Side-chain swaps in a minibinder against a Rap1a protein

The target is a Rap1a immunity protein domain-containing protein from Hyphomicrobiaceae.

Target sequence: MLSRKALALASLCTIVCAQASSADEAFKSSKFLTYPVDSQKSYIGSSVMMAGVIAARNAPQQARCIDDWSAKNSSASYPTVVEAMRRFPDHHPTGVIIAVLQKACGSFDYVRK

Starting binder: MTFEERLERLVDFFRAPAEYSPFGKSKGKSPEELTEKDAVEDALELVESFEEMSEDGEAFNFSKETLEEIKDALRRLAQ

Predicted structure:
Amino acid sequence: MLSRKALALASLCTIVCAQASSADEAFKSSKFLTYPVDSQKSYIGSSVMMAGVIAARNAPQQARCIDDWSAKNSSASYPTVVEAMRRFPDHHPTGVIIAVLQKACGSFDYVRK
Amino acid sequence: MTFEERLERLVDFFRAPAEYSPFGKSKGKSPEELTEKDAVEDALELVESFEEMSEDGEAFNFSKETLEEIKDALRRLAQ
């Protein structure tokens, strides 16, 4: 690319195009928050469980942290996650969930530390 | 809890959700209509979402080996 502004515009356009071409073009955090609260809780719960599966293979203490975090947060329907989704309405819900877990239980960086 | 035990619990979570009707292949089905194949397919879609988050230059770097191991295990369950 010839300039920083041209690269920034291309990157923004790429991000928008990627969102539009995702498997479900409406699947972003703002849309996710329109579903019933029980459905939101279930999706966040399954995503937290998947993060635990991944962590168990790479960082067993992180997996235990995720389990403890989930036990503390599931009864109130994961309020920290819902708030993060409100702040990042155009982000994929799974990405927001992972970011919240990373903040609570450490980095998901499993390629050679 | 082991990797395998966690994976089995995840599939069971998709299989028998008392309060659940989330996204994917289970959408619009009652708990009584859900099959193990439906649960496995939803779990596959979920791991693919994690893979996308790791591949798009996000702050996350999941092990590709682990993600493929999860997908392979799920595919065997879908047979």

Every structure and effect here is computed, with no lab measurement behind it.

Trial 1. Can I order L46A/A59G without worrying about losing binding?

Result: Yes, predicted binding holds steady. In binder helix 2, alanine gives up leucine's contacts with target S46 and S47 and only grazes M50, suggesting that bulk here is dispensable. Loop position 59 stays peripheral. The starting design remains the running best.

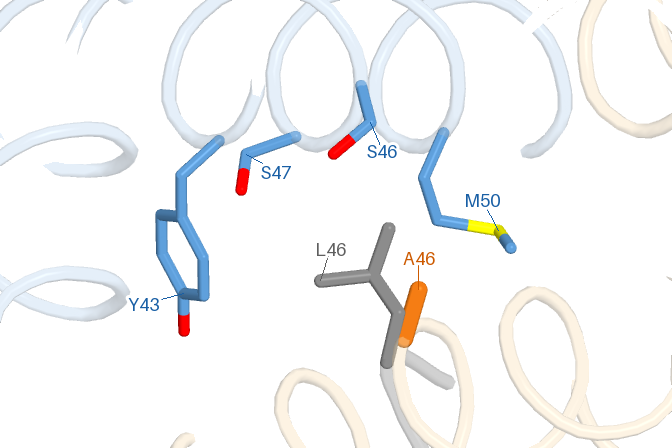
L46A beside target S46, S47 and M50, with the old side chain gray, the new one orange and target residues blue. In every panel, a dashed line is a polar contact in that particular model; the text follows the consensus of the predictions, so the two can differ.

Trial 2. Does L46V/T66D disrupt the binder's association with the target?

Result: No, modelled association is about the same, and neither swap is kept. Valine still reaches target S46 and M50. In helix 3, aspartate loses target I54 but keeps the hydrogen bond to N58 and adds a salt bridge to R57, perhaps an even trade.

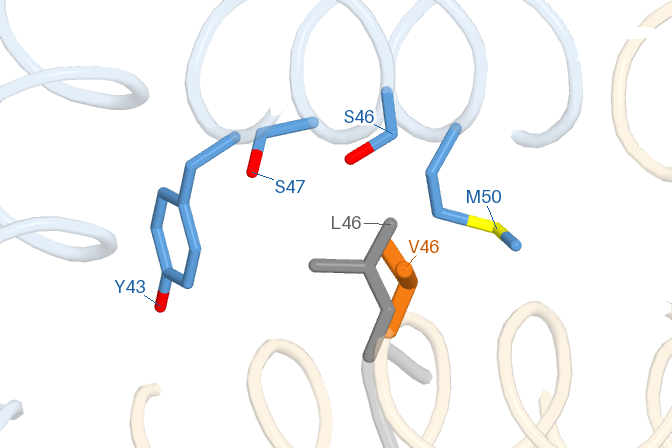
L46V near target Y43, S46, S47 and M50.

Trial 3. What does F3N/R9F do to the binder's affinity for the target?

Result: It lowers predicted affinity, so the pair is dropped. In helix 1, F9 gains contact with target M49, but small, polar N3 loses V53, and binder E4 loses its salt bridge to target R57. These losses may outweigh the gain.

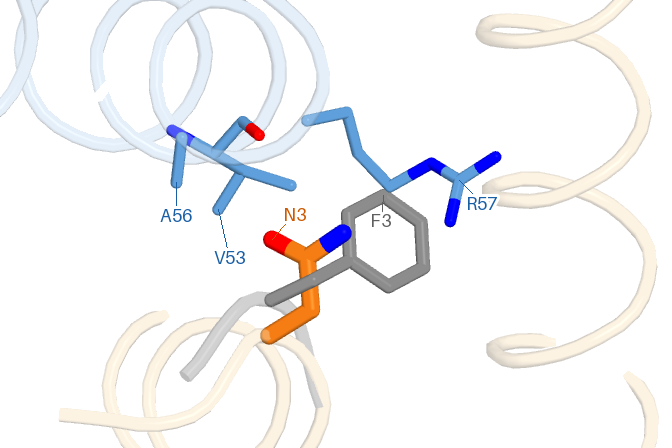
F3N near target V53, A56 and R57.

Trial 4. Does the L10R/A59S variant bind the target less well than the running best?

Result: Yes, far less well in the prediction. Binder L10 in helix 1 lies against target S46, M49 and M50. Arginine loses S46 and puts a charge beside two methionines, the likelier culprit since position 59 stays marginal.

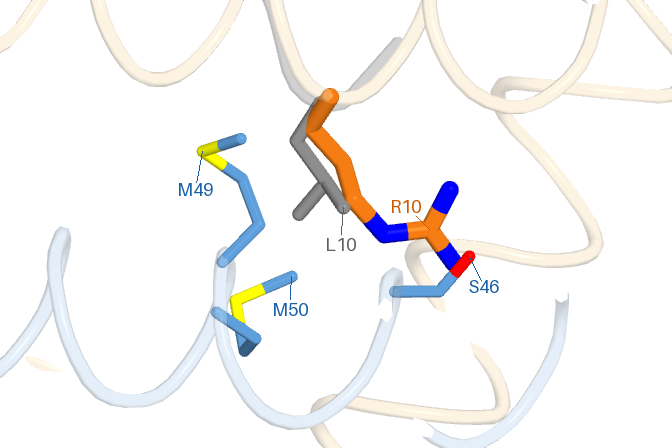
L10R beside target S46, M49 and M50.

Trial 5. Would L7M/L10M/F62E/E69Q likely compromise the binder's hold on the target?

Result: Yes, the predicted hold is much weaker. Glutamate at loop position 62 hydrogen-bonds to target N58 but loses the ring's hydrophobic contacts with I98 and F108. M7 retains target V53, M10 loses S46 and M49, and Q69 reduces a salt bridge with R57 to a hydrogen bond. The binder shifts, and no swap can be blamed alone.

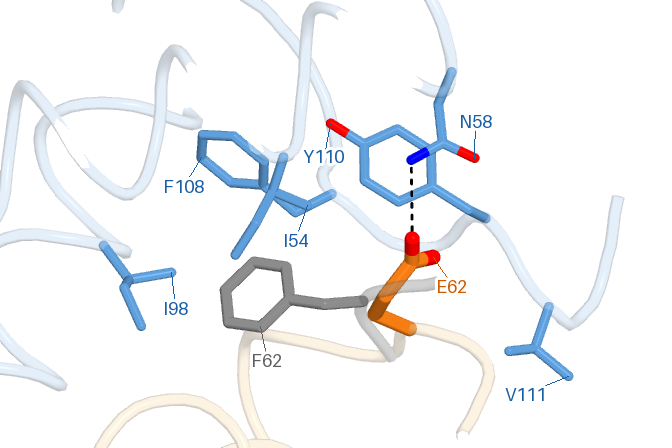
F62E among target I54, N58, I98 and F108.

Trial 6. Can I order F60L/I70A without worrying about losing binding?

Result: Yes, binding is expected to stay level, though the running best stands. Loop residue L60 keeps target I98 but loses G95, A99 and Q102, while A70 in helix 3 largely withdraws from target M50, V53 and I54. The binder shifts, and the contacts do not explain the tolerance.

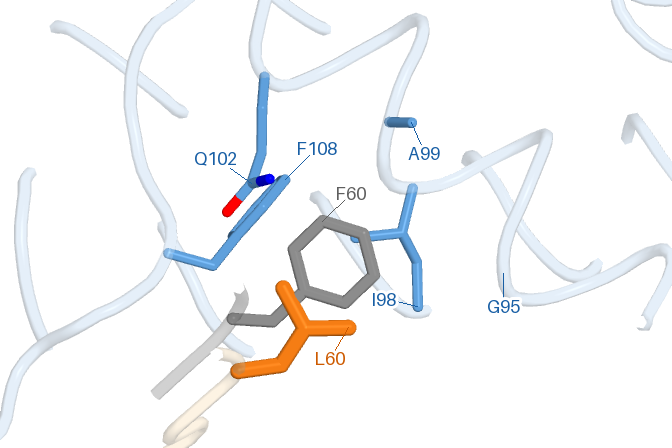
F60L near target G95, I98, A99 and Q102.

Trial 7. Does R9G/Y20F/P22L/S49L disrupt the binder's association with the target?

Result: No, predicted association improves, making this the running best. Loop residue P22 had no steady contact, whereas leucine nestles against target F32, Y35, S39 and Y43. L49 in helix 2 firms up contact with target H92 and T94. G9 and F20 contribute little directly, so the leucines' added nonpolar contact plausibly explains the gain.

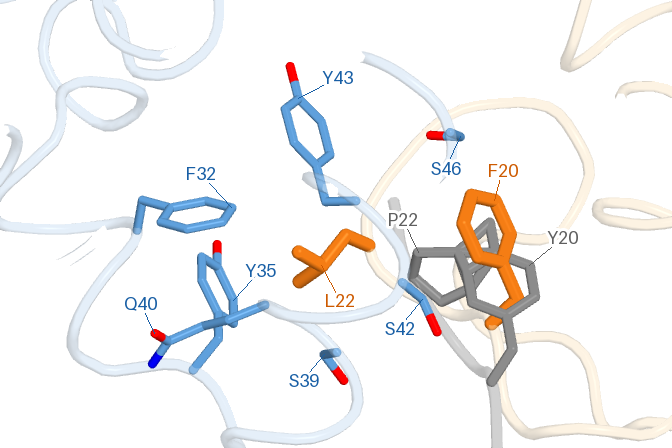
P22L and Y20F near target F32, Y35, S39 and Y43.

Trial 8. What does F20D/L22P/L49S/N61S do to the binder's affinity for the target?

Result: It reduces computed affinity. Reverting the leucines gives up target F32, Y43 and H92, consistent with their having helped. However, loop residue S61 also trades backbone hydrogen bonds with target F108 and Y110 for one with D109, which clouds the cause. D20 makes no steady contact.

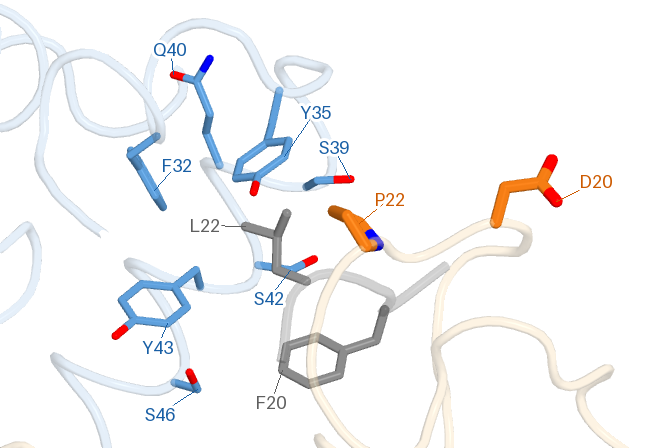
L22P and F20D near target F32, Y35, S39 and Y43.

Trial 9. Does the F23Q/V47A/L49R/F50W variant bind the target less well than the running best?

Result: Yes, it is predicted to bind less well. In helix 2, W50 retains phenylalanine's partners, target S47, M50, A51, I54, T94 and I98, but A47 retreats from M50 and R49 from H92 and T94. Loop residue Q23 adds a hydrogen bond to target S46, which apparently cannot offset the looser packing.

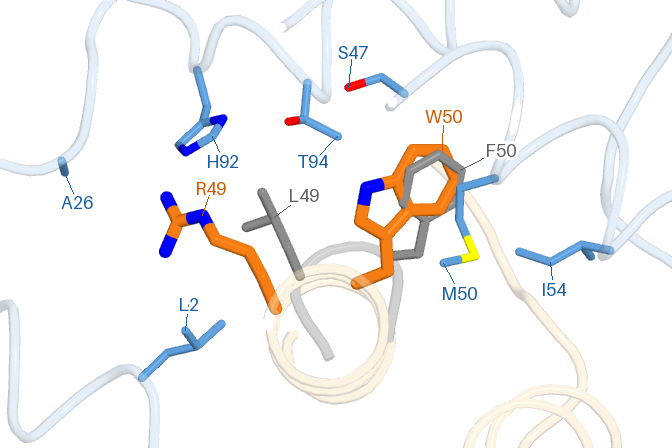
F50W and L49R near target S47, M50, I54, H92 and T94.

Trial 10. Would L10D/F60L likely compromise the binder's hold on the target?

Result: Yes, the modelled hold weakens sharply. F60L again keeps only target I98, a loss tolerated in trial 6, so suspicion falls on L10D. Aspartate loses target S46 and brings a charge to nonpolar M49 and M50.

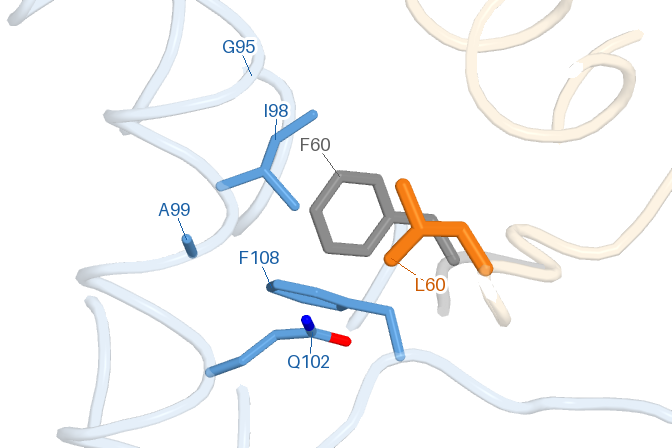
F60L beside target G95, I98, A99 and Q102.

Trial 11. Can I order F23Y/F62D without worrying about losing binding?

Result: No, binding is predicted to drop. Y23 keeps target Y43 and hydrogen-bonds to S46, but D62 leaves the hydrophobic patch of target I54, I98 and F108. Binder F60 moves onto that patch, seemingly an incomplete substitute.

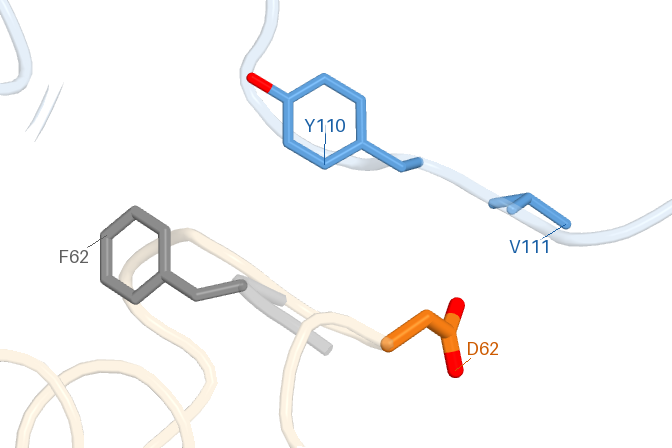
F62D near target Y110 and V111, with the old binder laid onto the new pose.

Trial 12. Does P17T/A39L disrupt the binder's association with the target?

Result: No, computed association strengthens, and this becomes the running best. In helix 1, threonine reaches target S42 where proline had no steady contact, and binder F20 now meets target D38. Replacing proline may let the helix settle closer. L39 in helix 2 has no steady target contact, though an indirect contribution is possible.

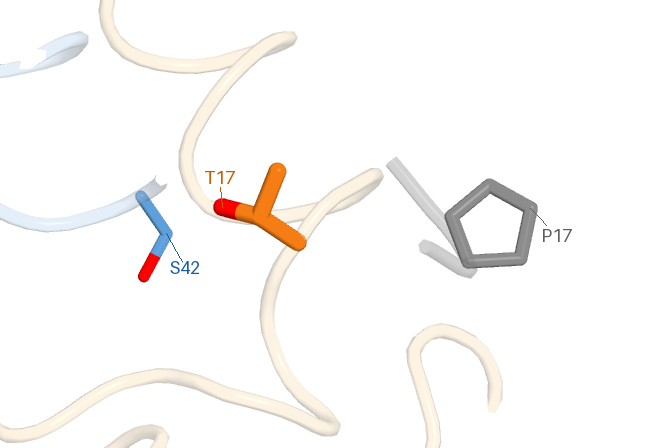
P17T beside target S42, with the old binder laid onto the new pose.

Trial 13. What does L7F/E69D do to the binder's affinity for the target?

Result: Predicted affinity falls. The bulkier F7 in helix 1 only brushes target V53, which leucine met squarely. The shorter D69 in helix 3 keeps the salt bridge to target R57 but loses the packing against it. Shape may matter even when chemistry is preserved.

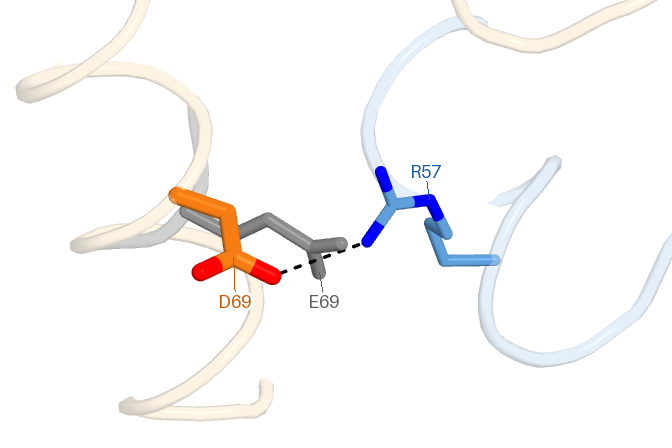
E69D beside target R57.

Trial 14. Does the F3H/L7E variant bind the target less well than the running best?

Result: Yes, predicted binding is far weaker. The variant cannot be placed reliably, so its contacts are unknown. Binder F3 and L7 both covered target V53, and a polar ring and an acid probably suit that nonpolar side chain poorly.

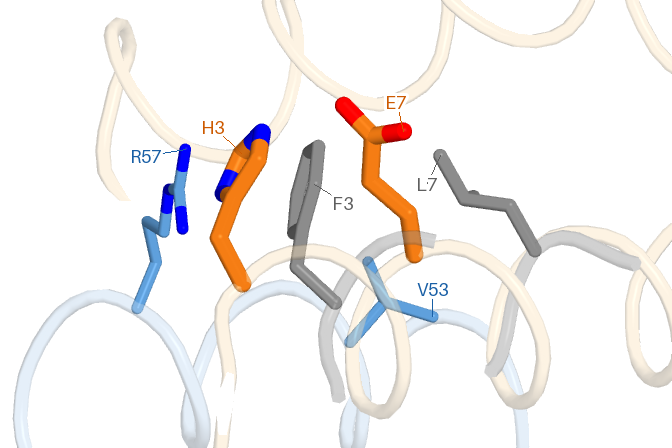
F3H and L7E near target V53 and R57, with the variant laid onto the earlier design's pose.

Trial 15. Would L7W/L22W/A43T/N61L likely compromise the binder's hold on the target?

Result: Yes, the computed hold is much poorer. W22 keeps leucine's partners and T43 in helix 2 gains target M50. But W7 scarcely reaches target V53, L61 loses the hydrogen bonds to target F108 and Y110, and the binder shifts. Asparagine may support the loop shape that this backbone pairing needs.

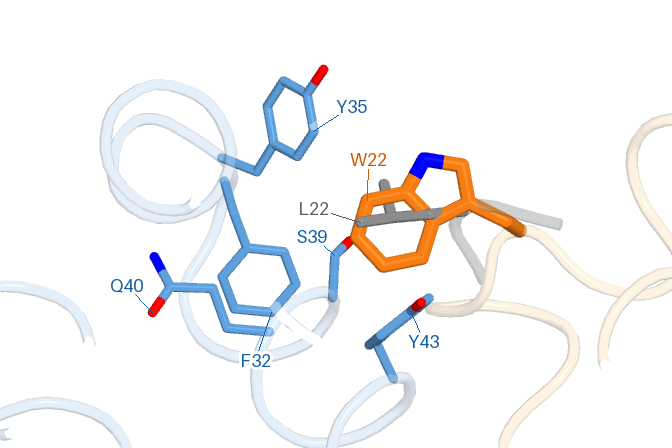
L22W among target F32, Y35, S39 and Y43.

Trial 16. Can I order R6Q/F23V/M53Q/N61H without worrying about losing binding?

Result: No, a large loss is predicted. Neutral Q6 in helix 1 forfeits the salt bridge to target D67, and Q53 in helix 2 leaves target H92, T94, G95 and I98. V23 and H61 lose all steady contact. The binder shifts, so individual costs cannot be separated.

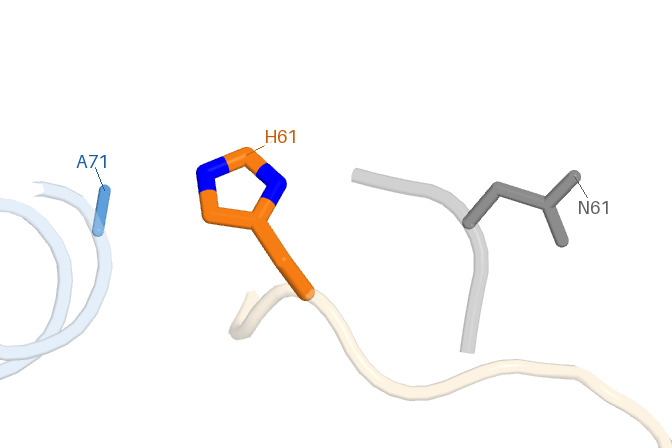
N61H and target A71, with the old binder laid onto the new pose.

Trial 17. Does F23Y/L46F/M53W/D56I disrupt the binder's association with the target?

Result: Yes, severely in the prediction. Y23 keeps target Y43, F46 adds contact with it, and I56 stays off the interface. W53 hydrogen-bonds to target H92 but loses G95 and I98, while binder F50 loses target A51. The larger rings may fit less well than flexible methionine and leucine.

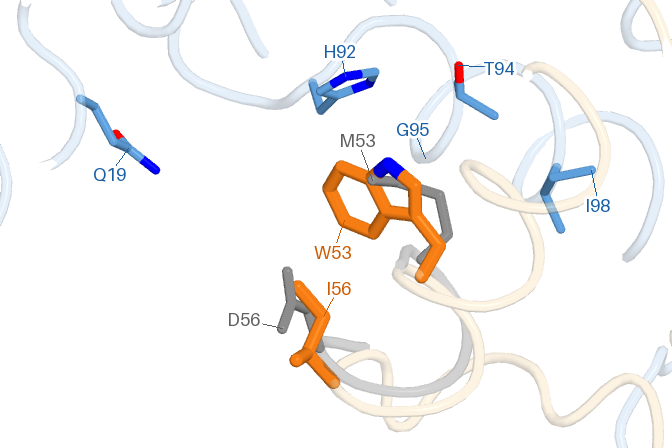
M53W and D56I near target H92, T94, G95 and I98.

The overall best comes from trial 12. It carries R9G/P17T/Y20F/P22L/A39L/S49L and is predicted to bind far better than the start.

Final binder: MTFEERLEGLVDFFRATAEFSLFGKSKGKSPEELTEKDLVEDALELVELFEEMSEDGEAFNFSKETLEEIKDALRRLAQ

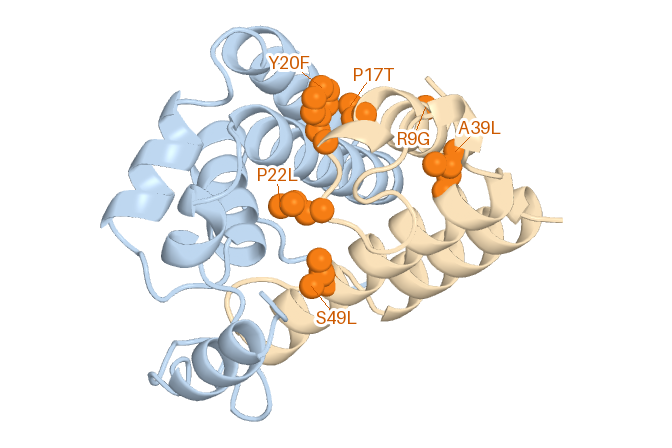
The final complex, with the target pale blue, the binder pale orange and side chains that differ from the start as orange spheres.

The predictions favor well-fitted hydrophobic side chains along the target surface from S46 to I54 and around I98: binder F3, L7 and L10 in helix 1, F50 and M53 in helix 2, and loop residue F62. At the edges, they favor binder R6 and E69 paired with target D67 and R57, and binder N61 bonded to the backbone of target F108 and Y110. The gains came with leucine against the target's aromatic F32, Y35 and Y43, leucine near H92, and threonine at S42, although no swap was tested alone.

Binder positions 46, 60 and 70 appear to tolerate smaller nonpolar residues. The predictions argue against charge at binder positions 7, 10 and 62, large rings at 7 and 53, replacing N61, and giving up close packing for an extra hydrogen bond.